# Mutating a minibinder against a DUF1877 protein

The target is a DUF1877 domain-containing protein from Actinomycetes.

Target sequence: MSAMHDYYRAPDRATATWRPDELRASAKPLPDAPLFDVVETKWIDPTGSLGELVAVIKGVPYSNDLVQTVTLYPPPEGALKTEDEWLALPEGSPYREGPEIEELSVSVRDALAEVDDARLPEVAQRWMNEDVSSFHDSDHVLDLVKEFVALARRAKESDQLLYCWWIPG

Starting binder: NRLKKLLKKWEKYEKKLEKYIEEYGSDDEIEELLRAIKSMVSIIERFIKSGNKKNEDKFIRKIKKFAIRMEKDYGGDDDDNLFRN

Predicted complex (target, then binder):
């Protein structure tokens, strides 16, 4: 089991949720041409691990509301309220098994886009220290932070938001 | 309280996998699964430490999706042989 979290930019919610054949955001319908401008991650969930990165960037203690999201898929109107209703869902239901698409608040995009490049090595080290279990190889943490920052800057320059497509594995 | 119950469940998964590794050894898939379980434990602990209830219901639903996938991929009869397939 390896949770996949694809972070990408899109001009609006309709585009962010449009996919041929339920493809993940990092899918490549043509060689070397992913469906979206995307950063692929494993186990970097929006409110937990990305929330810790935002806390480090802002110099504040972690809080589980530093990354606010809106669930776009599956539609929240169909979300069940009880555990019994949840357990009765058919196999393969996205409400039970994913995938999901979440829209990240503009404040998350701006926090990432506005961090000074000179701080990135320190930010990466502190993020790794605070979120140890999410990182297998410390050599990749700085590269990942750079990818998130670059994606957020491209989104901000284009007046776009960030989105996360994810599935448990 | 709900998060503490889920934390205990995922810590149990961790202990079972560690015992499996001790008895049968490990490979790349098993090591990746152990990292996944440890990540879930860490995330749950972080939410508990945060002390506020914002996003708690959404987070609990996400944890349950991961548990369903865990049991689908590695489940056996009850919890005794979770990692034997």
């Amino acid at each position: 089991m390896s949770a996949m979290h694809d972070y990408y930019r899109a001009p609006d919610r309709a585009t962010a949720t449009w996919r041929p054949d339920e493809l993940r955001a990092s899918a490549k319908p043509l060689p070397d041409a992913p469906l979206f401008d995307v950063v692929e991650t494993k186990w970097i969930d929006p409110t937990g691990s990305l929330g810790e990165l935002v806390a480090v960037i802002k110099g504040v203690p972690y809080s589980n509301d530093l990354v606010q999201t809106v669930t776009l898929y599956p539609p929240p109107e169909g979300a069940l309220k009880t555990e019994d209703e949840w357990l009765a869902l058919p196999e393969g239901s996205p409400y039970r098994e994913g995938p999901e698409i979440e829209e990240l608040s503009v404040s998350v995009r701006d926090a990432l886009a506005e961090v000074d490049d000179a701080r990135l090595p320190e930010v990466a080290q502190r993020w790794m220290n605070e979120d140890v279990s999410s990182f297998h190889d410390s050599d990749h943490v700085l590269d990942l932070v750079k990818e998130f920052v670059a994606l957020a800057r491209r989104a901000k320059e284009s007046d776009q938001l960030l989105y996360c497509w994810w599935i448990p594995g | 309280n709900r998060l503490k119950k889920l934390l205990k469940k995922w810590e149990k998964y961790e202990k079972k996998l560690e015992k499996y590794i001790e008895e049968y050894g490990s490979d790349d898939e098993i090591e990746e699964l152990l990292r996944a379980i440890k990540s879930m434990v860490s995330i749950i602990e972080r939410f508990i430490k945060s002390g506020n209830k914002k996003n708690e219901d959404k987070f609990i639903r996400k944890i349950k999706k991961f548990a369903i996938r865990m049991e689908k991929d590695y489940g056996g009869d009850d919890d005794d042989n979770l990692f034997r397939n």

All structures and effects here come from comparing computed models, and none is measured.

## 1. A36S

Binder A36, in helix 2, rests against target W43. Predicted affinity after A36S stands about level with that of the starting design, which remains the current lead. Serine keeps the packing and adds a hydrogen bond to W43, but contacts elsewhere loosen, perhaps cancelling the gain.

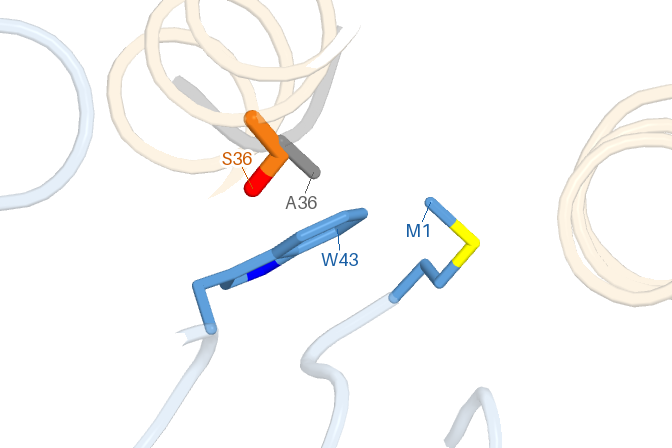
A36S with target M1 and W43, showing the old side chain in gray, the new in orange and target residues in blue. These views use one predicted model apiece and draw its polar contacts as dashes; the text counts only contacts that most of the models share.

## 2. S39D, N52H, R69T

Binder S39 touches target W43 and S133, loop residue N52 hydrogen-bonds to target N64, and R69 in helix 3 reaches target M1, P168 and G169. For this mutant, predicted binding is lower. All three lose a hydrogen bond, and D39 leaves W43, plausibly because a carboxylate suits an aromatic surface poorly.

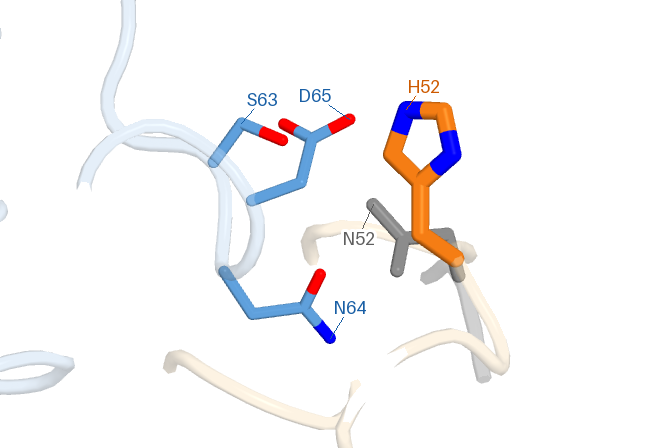
N52H with target S63, N64 and D65.

## 3. L33I, N52F

Binder L33 only grazes target M1, while N52 holds target N64. Together these mutations are predicted to destabilize the complex severely, and no reliable pose emerges. Losing the polar side chain at 52 is a reasonable suspect, though L33I cannot be excluded.

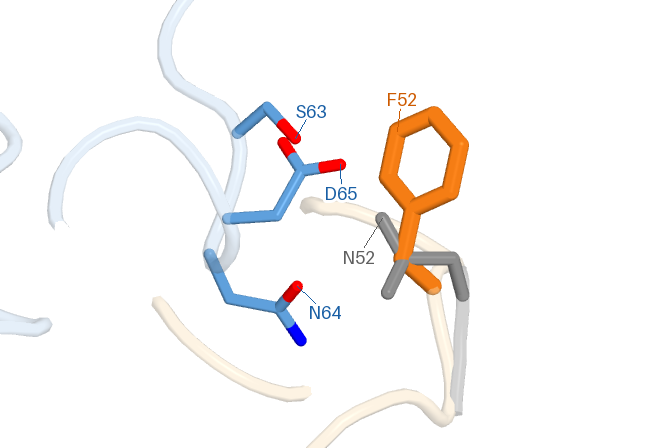
N52F with target S63, N64 and D65.

## 4. E32A, A36Q

In binder helix 2, E32 hydrogen-bonds to target S2 and A36 lies against target W43. Modelled affinity after both mutations roughly matches the current lead's. A32 lets go, while Q36 keeps W43 and bonds to the target's M1 backbone, so the effects may offset each other.

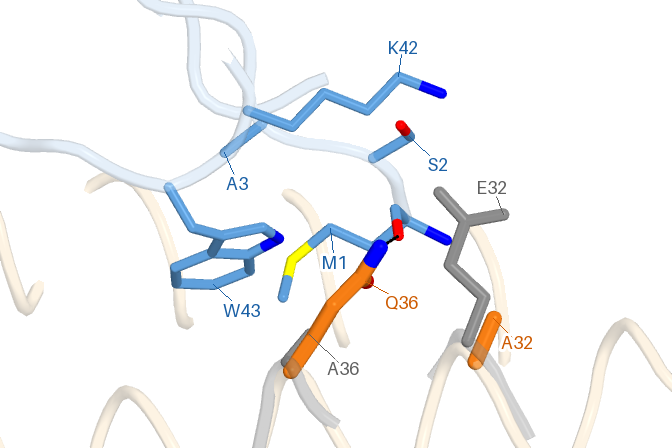
A36Q and E32A with target M1, S2 and W43.

## 5. E32D

This shortens the binder acid that bonds to target S2. For E32D, computed binding is steady. Aspartate loses that bond and merely brushes target M1, suggesting the bond contributes little.

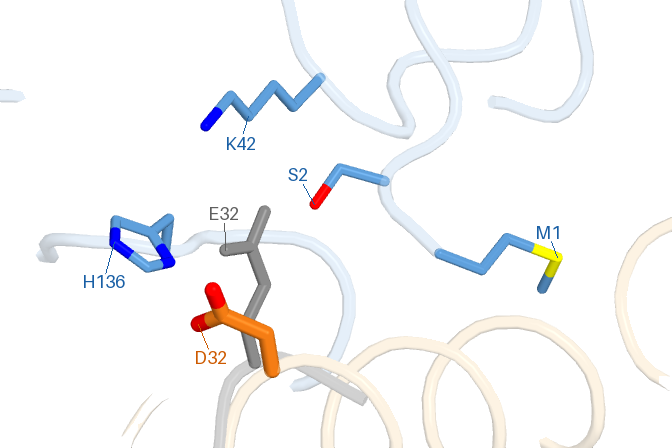
E32D with target M1 and S2.

## 6. F47I, K65R, M70A

Binder F47 covers target T47 and N64, K65 lies along target W86 and R96 and pairs with E100, and M70 touches target M1. The predicted outcome is a less stable complex. R65 retains the salt bridge but leaves W86, A70 still meets M1, and I47 hardly reaches the target. Lost packing at 47 or 65 could be responsible.

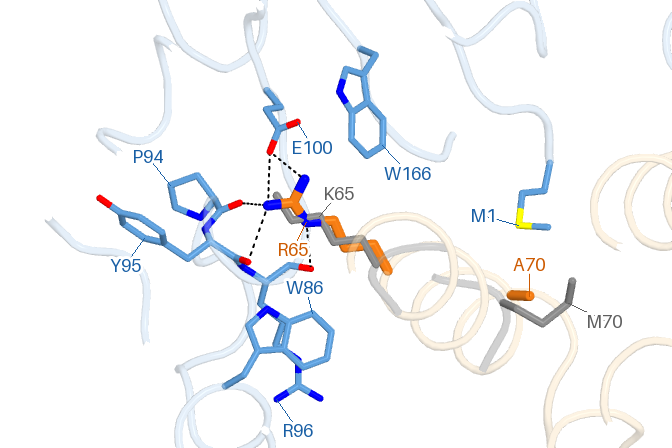
K65R and M70A with target M1, W86, R96 and E100.

## 7. F47G, K65N

This mutant removes the binder ring lying on target T47 and N64, and the charge paired with target E100. Predicted affinity falls far below the current lead's, with no dependable binding pose. Both losses could matter, and glycine may also weaken helix 2.

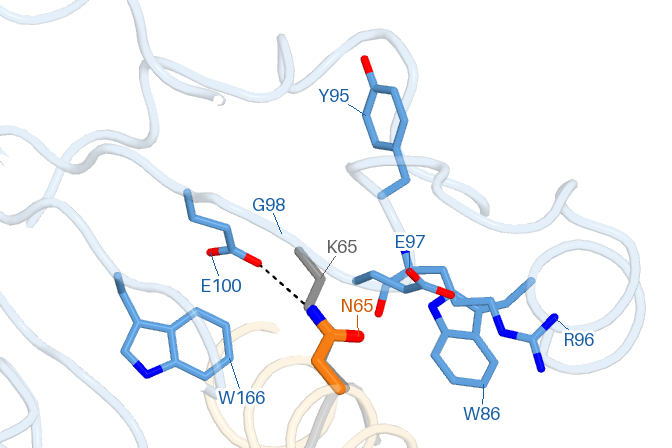
K65N with target W86, R96 and E100.

## 8. N55Q

N55, in the binder loop before helix 3, hydrogen-bonds to the backbone of target N64. For N55Q, predicted binding is higher, and this becomes the current lead. Glutamine bonds to the target backbone at N64, V67 and T69. Its extra methylene probably brings the amide within reach of partners that asparagine misses.

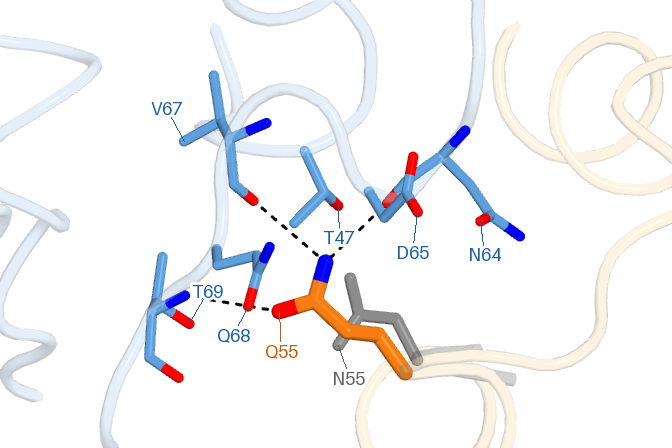
N55Q with target N64, V67 and T69.

## 9. S39F, I68H

Binder S39 sits against target W43, and I68 in helix 3 against target R96 and E97. The pair is predicted to stabilize the complex and is carried forward. F39 offers W43 an aromatic partner, while H68 touches target W86 and hydrogen-bonds to R96 and E97. Either better-matched side chain could explain the gain.

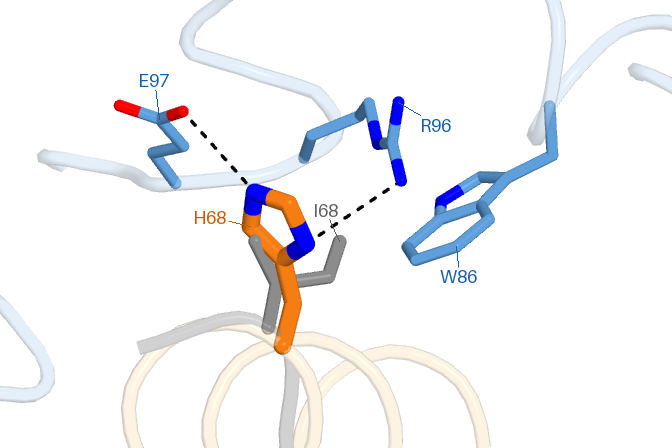
I68H with target W86, R96 and E97.

## 10. R46K, K72N

Binder R46 contacts target G48, E52 and Y62 and pairs with D131, while K72 pairs with target E97. Expected affinity after these mutations stands below the current lead's. K46 forms salt bridges to E52 and D131, whereas N72 makes no lasting contact. The missing E97 bridge is a likely cause, although arginine's broader head may matter too.

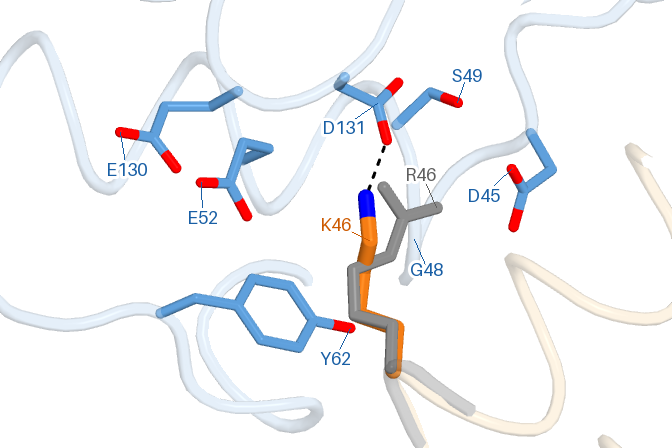
R46K with target E52, Y62 and D131.

## 11. H68R, M70L

Binder H68 contacts target W86, R96 and E97, and M70 meets target M1. For this pair, modelled binding is lower. L70 keeps its contact. R68 gains salt bridges to target E91 and E97, but leaves W86 and puts a positive charge beside R96, which may outweigh them.

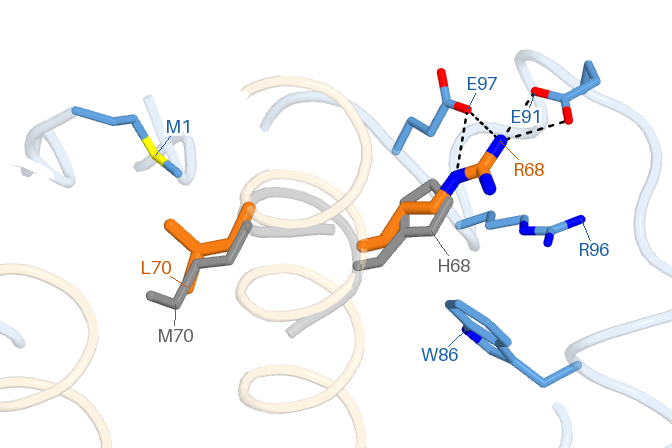
H68R and M70L with target M1, E91, R96 and E97.

## 12. I43S, K64Y, D73E

Binder K64 pairs with target E83 and leans on W86. Binder I43 has no persistent contact, and D73 skims target M1. The computed outcome is a more stable complex, so all three enter the current lead. Y64 packs against E83 and W86, while S43 and E73 remain largely disengaged. A ring may suit this patch better than a charge, though the other two could act indirectly.

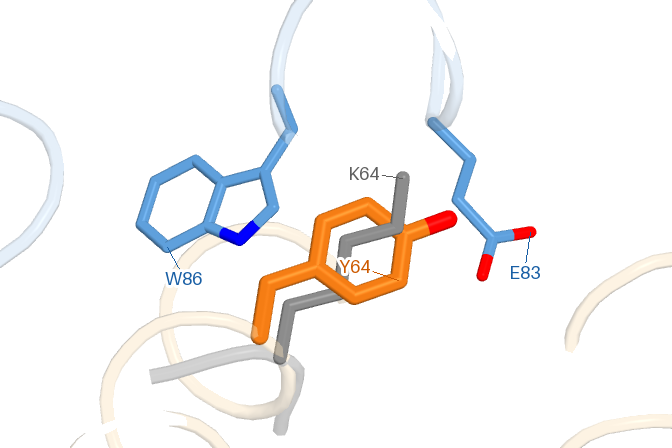
K64Y with target E83 and W86.

## 13. E32D, D57R

Binder E32 now bonds to the backbone of target M1, and D57 in helix 3 has no regular partner. Predicted affinity stays level with the current lead's, so neither mutation is kept. D32 and R57 only graze target M1 and K81, respectively, and both appear peripheral.

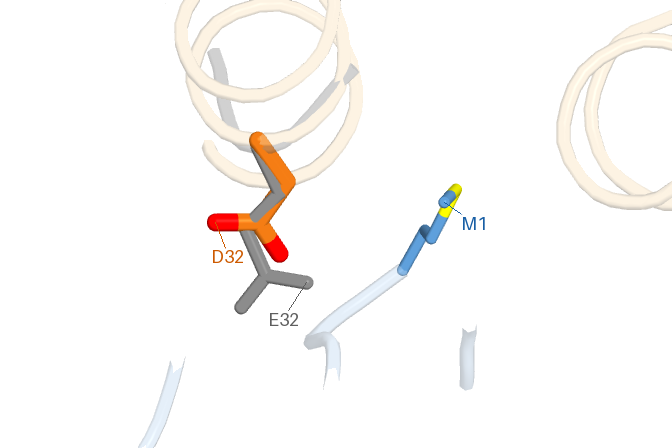
E32D with target M1.

## 14. Y64F, H68N

Binder Y64 lies on target E83 and W86, and H68 bonds to target R96. For this mutant, expected binding is steady. F64 preserves the packing, while N68 keeps the hydrogen bond and touches W86. Neither the tyrosine hydroxyl nor the histidine ring seems essential.

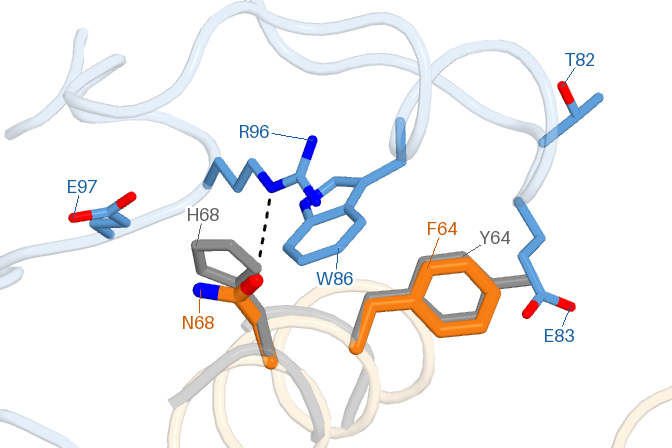
H68N and Y64F with target E83, W86 and R96.

## 15. E22K, S42K, E56V

Binder S42 hydrogen-bonds to target S133, while E22 in helix 1 and E56 in helix 3 have no sustained target contact. These mutations leave the predicted stability about unchanged. K22 and V56 stay uninvolved, and K42 bonds to the target's E130 backbone. New bonds elsewhere may balance those that binder Q55 loses.

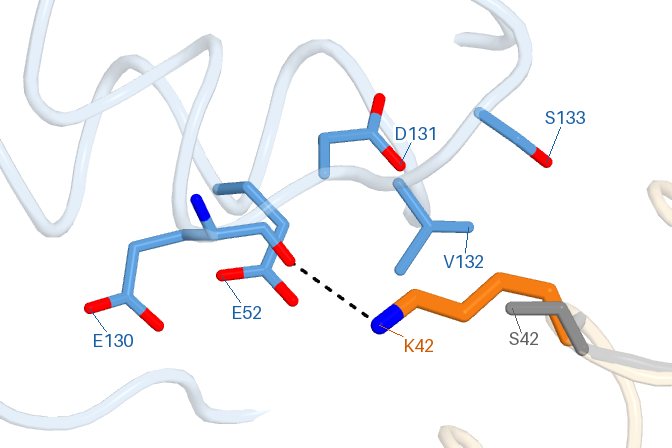
S42K with target E130 and S133.

## 16. E32D

Here binder E32, bonded to the target's M1 backbone, is shortened on its own. Computed affinity after E32D stands level with the current lead's. Aspartate keeps the bond in this model, and side-chain length again seems unimportant.

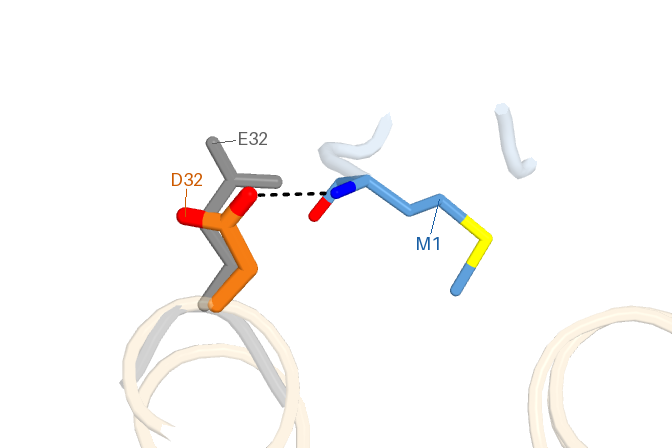
E32D with target M1.

## 17. S42K

Binder S42, the partner of target S133, now changes alone. For S42K, predicted binding holds steady. Lysine scarcely reaches S133, while binder S50 gains a bond to target N64, so the original bond looks replaceable.

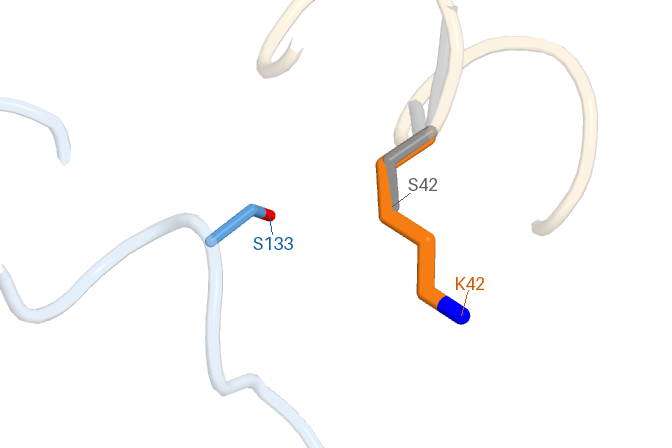
S42K with target S133.

## 18. R35Y, R61F, H68Y

Binder R35 engages target H136, R61 meets target A79 and L80, and H68 bonds to target R96. The modelled outcome is a complex of much the same stability. The rings pack broadly: Y35 around target W43 and S133, F61 along target L80 to T82 and W86, and Y68 on target W86, R96 and E97. Binder S50 and Q55 lose bonds to the target backbone, however, possibly offsetting that packing.

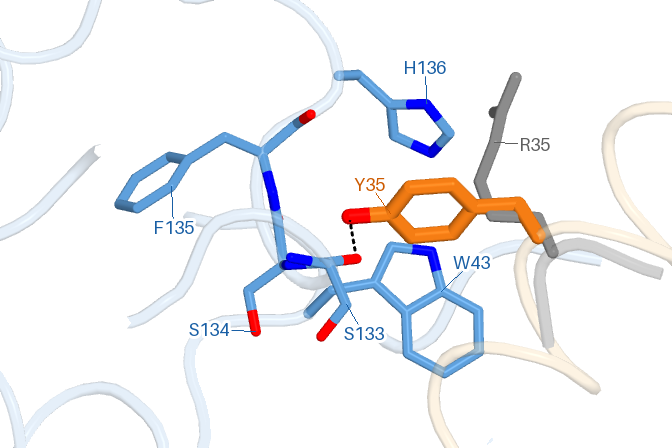
R35Y with target W43, S133, S134, F135 and H136.

## What this target wants

The best design is mutant 12, which carries S39F, I43S, N55Q, K64Y, I68H and D73E and is predicted to bind far better than the start.

Final binder: NRLKKLLKKWEKYEKKLEKYIEEYGSDDEIEELLRAIKFMVSSIERFIKSGNKKQEDKFIRKIYKFAHRMEKEYGGDDDDNLFRN

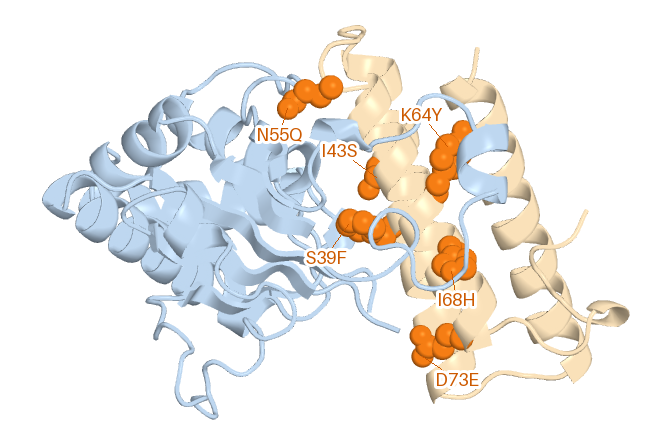
The final complex, with the target pale blue, the binder pale orange and side chains that differ from the start as orange spheres.

The predictions favor an interface built from binder helices 2 and 3 and the loop between them. The clearest preference is glutamine at 55, reaching the target backbone, since it is the only gain made by a lone mutation. Combined mutations point to aromatic rings at binder 39 and 64, against target W43 and W86, and to an uncharged polar or aromatic side chain at 68, beside target R96.

They also favor keeping the binder's ring at F47, amide at N52 and positive charges at R46, K65 and K72, which face target acids. Binder R69 and M70 are best left alone too, although all of these were changed only in combinations. On the same evidence, avoid an acid at 39 and arginine at 68. Binder positions 32, 36 and 42 tolerate the substitutions tried, and extra contacts alone do not ensure better predicted binding.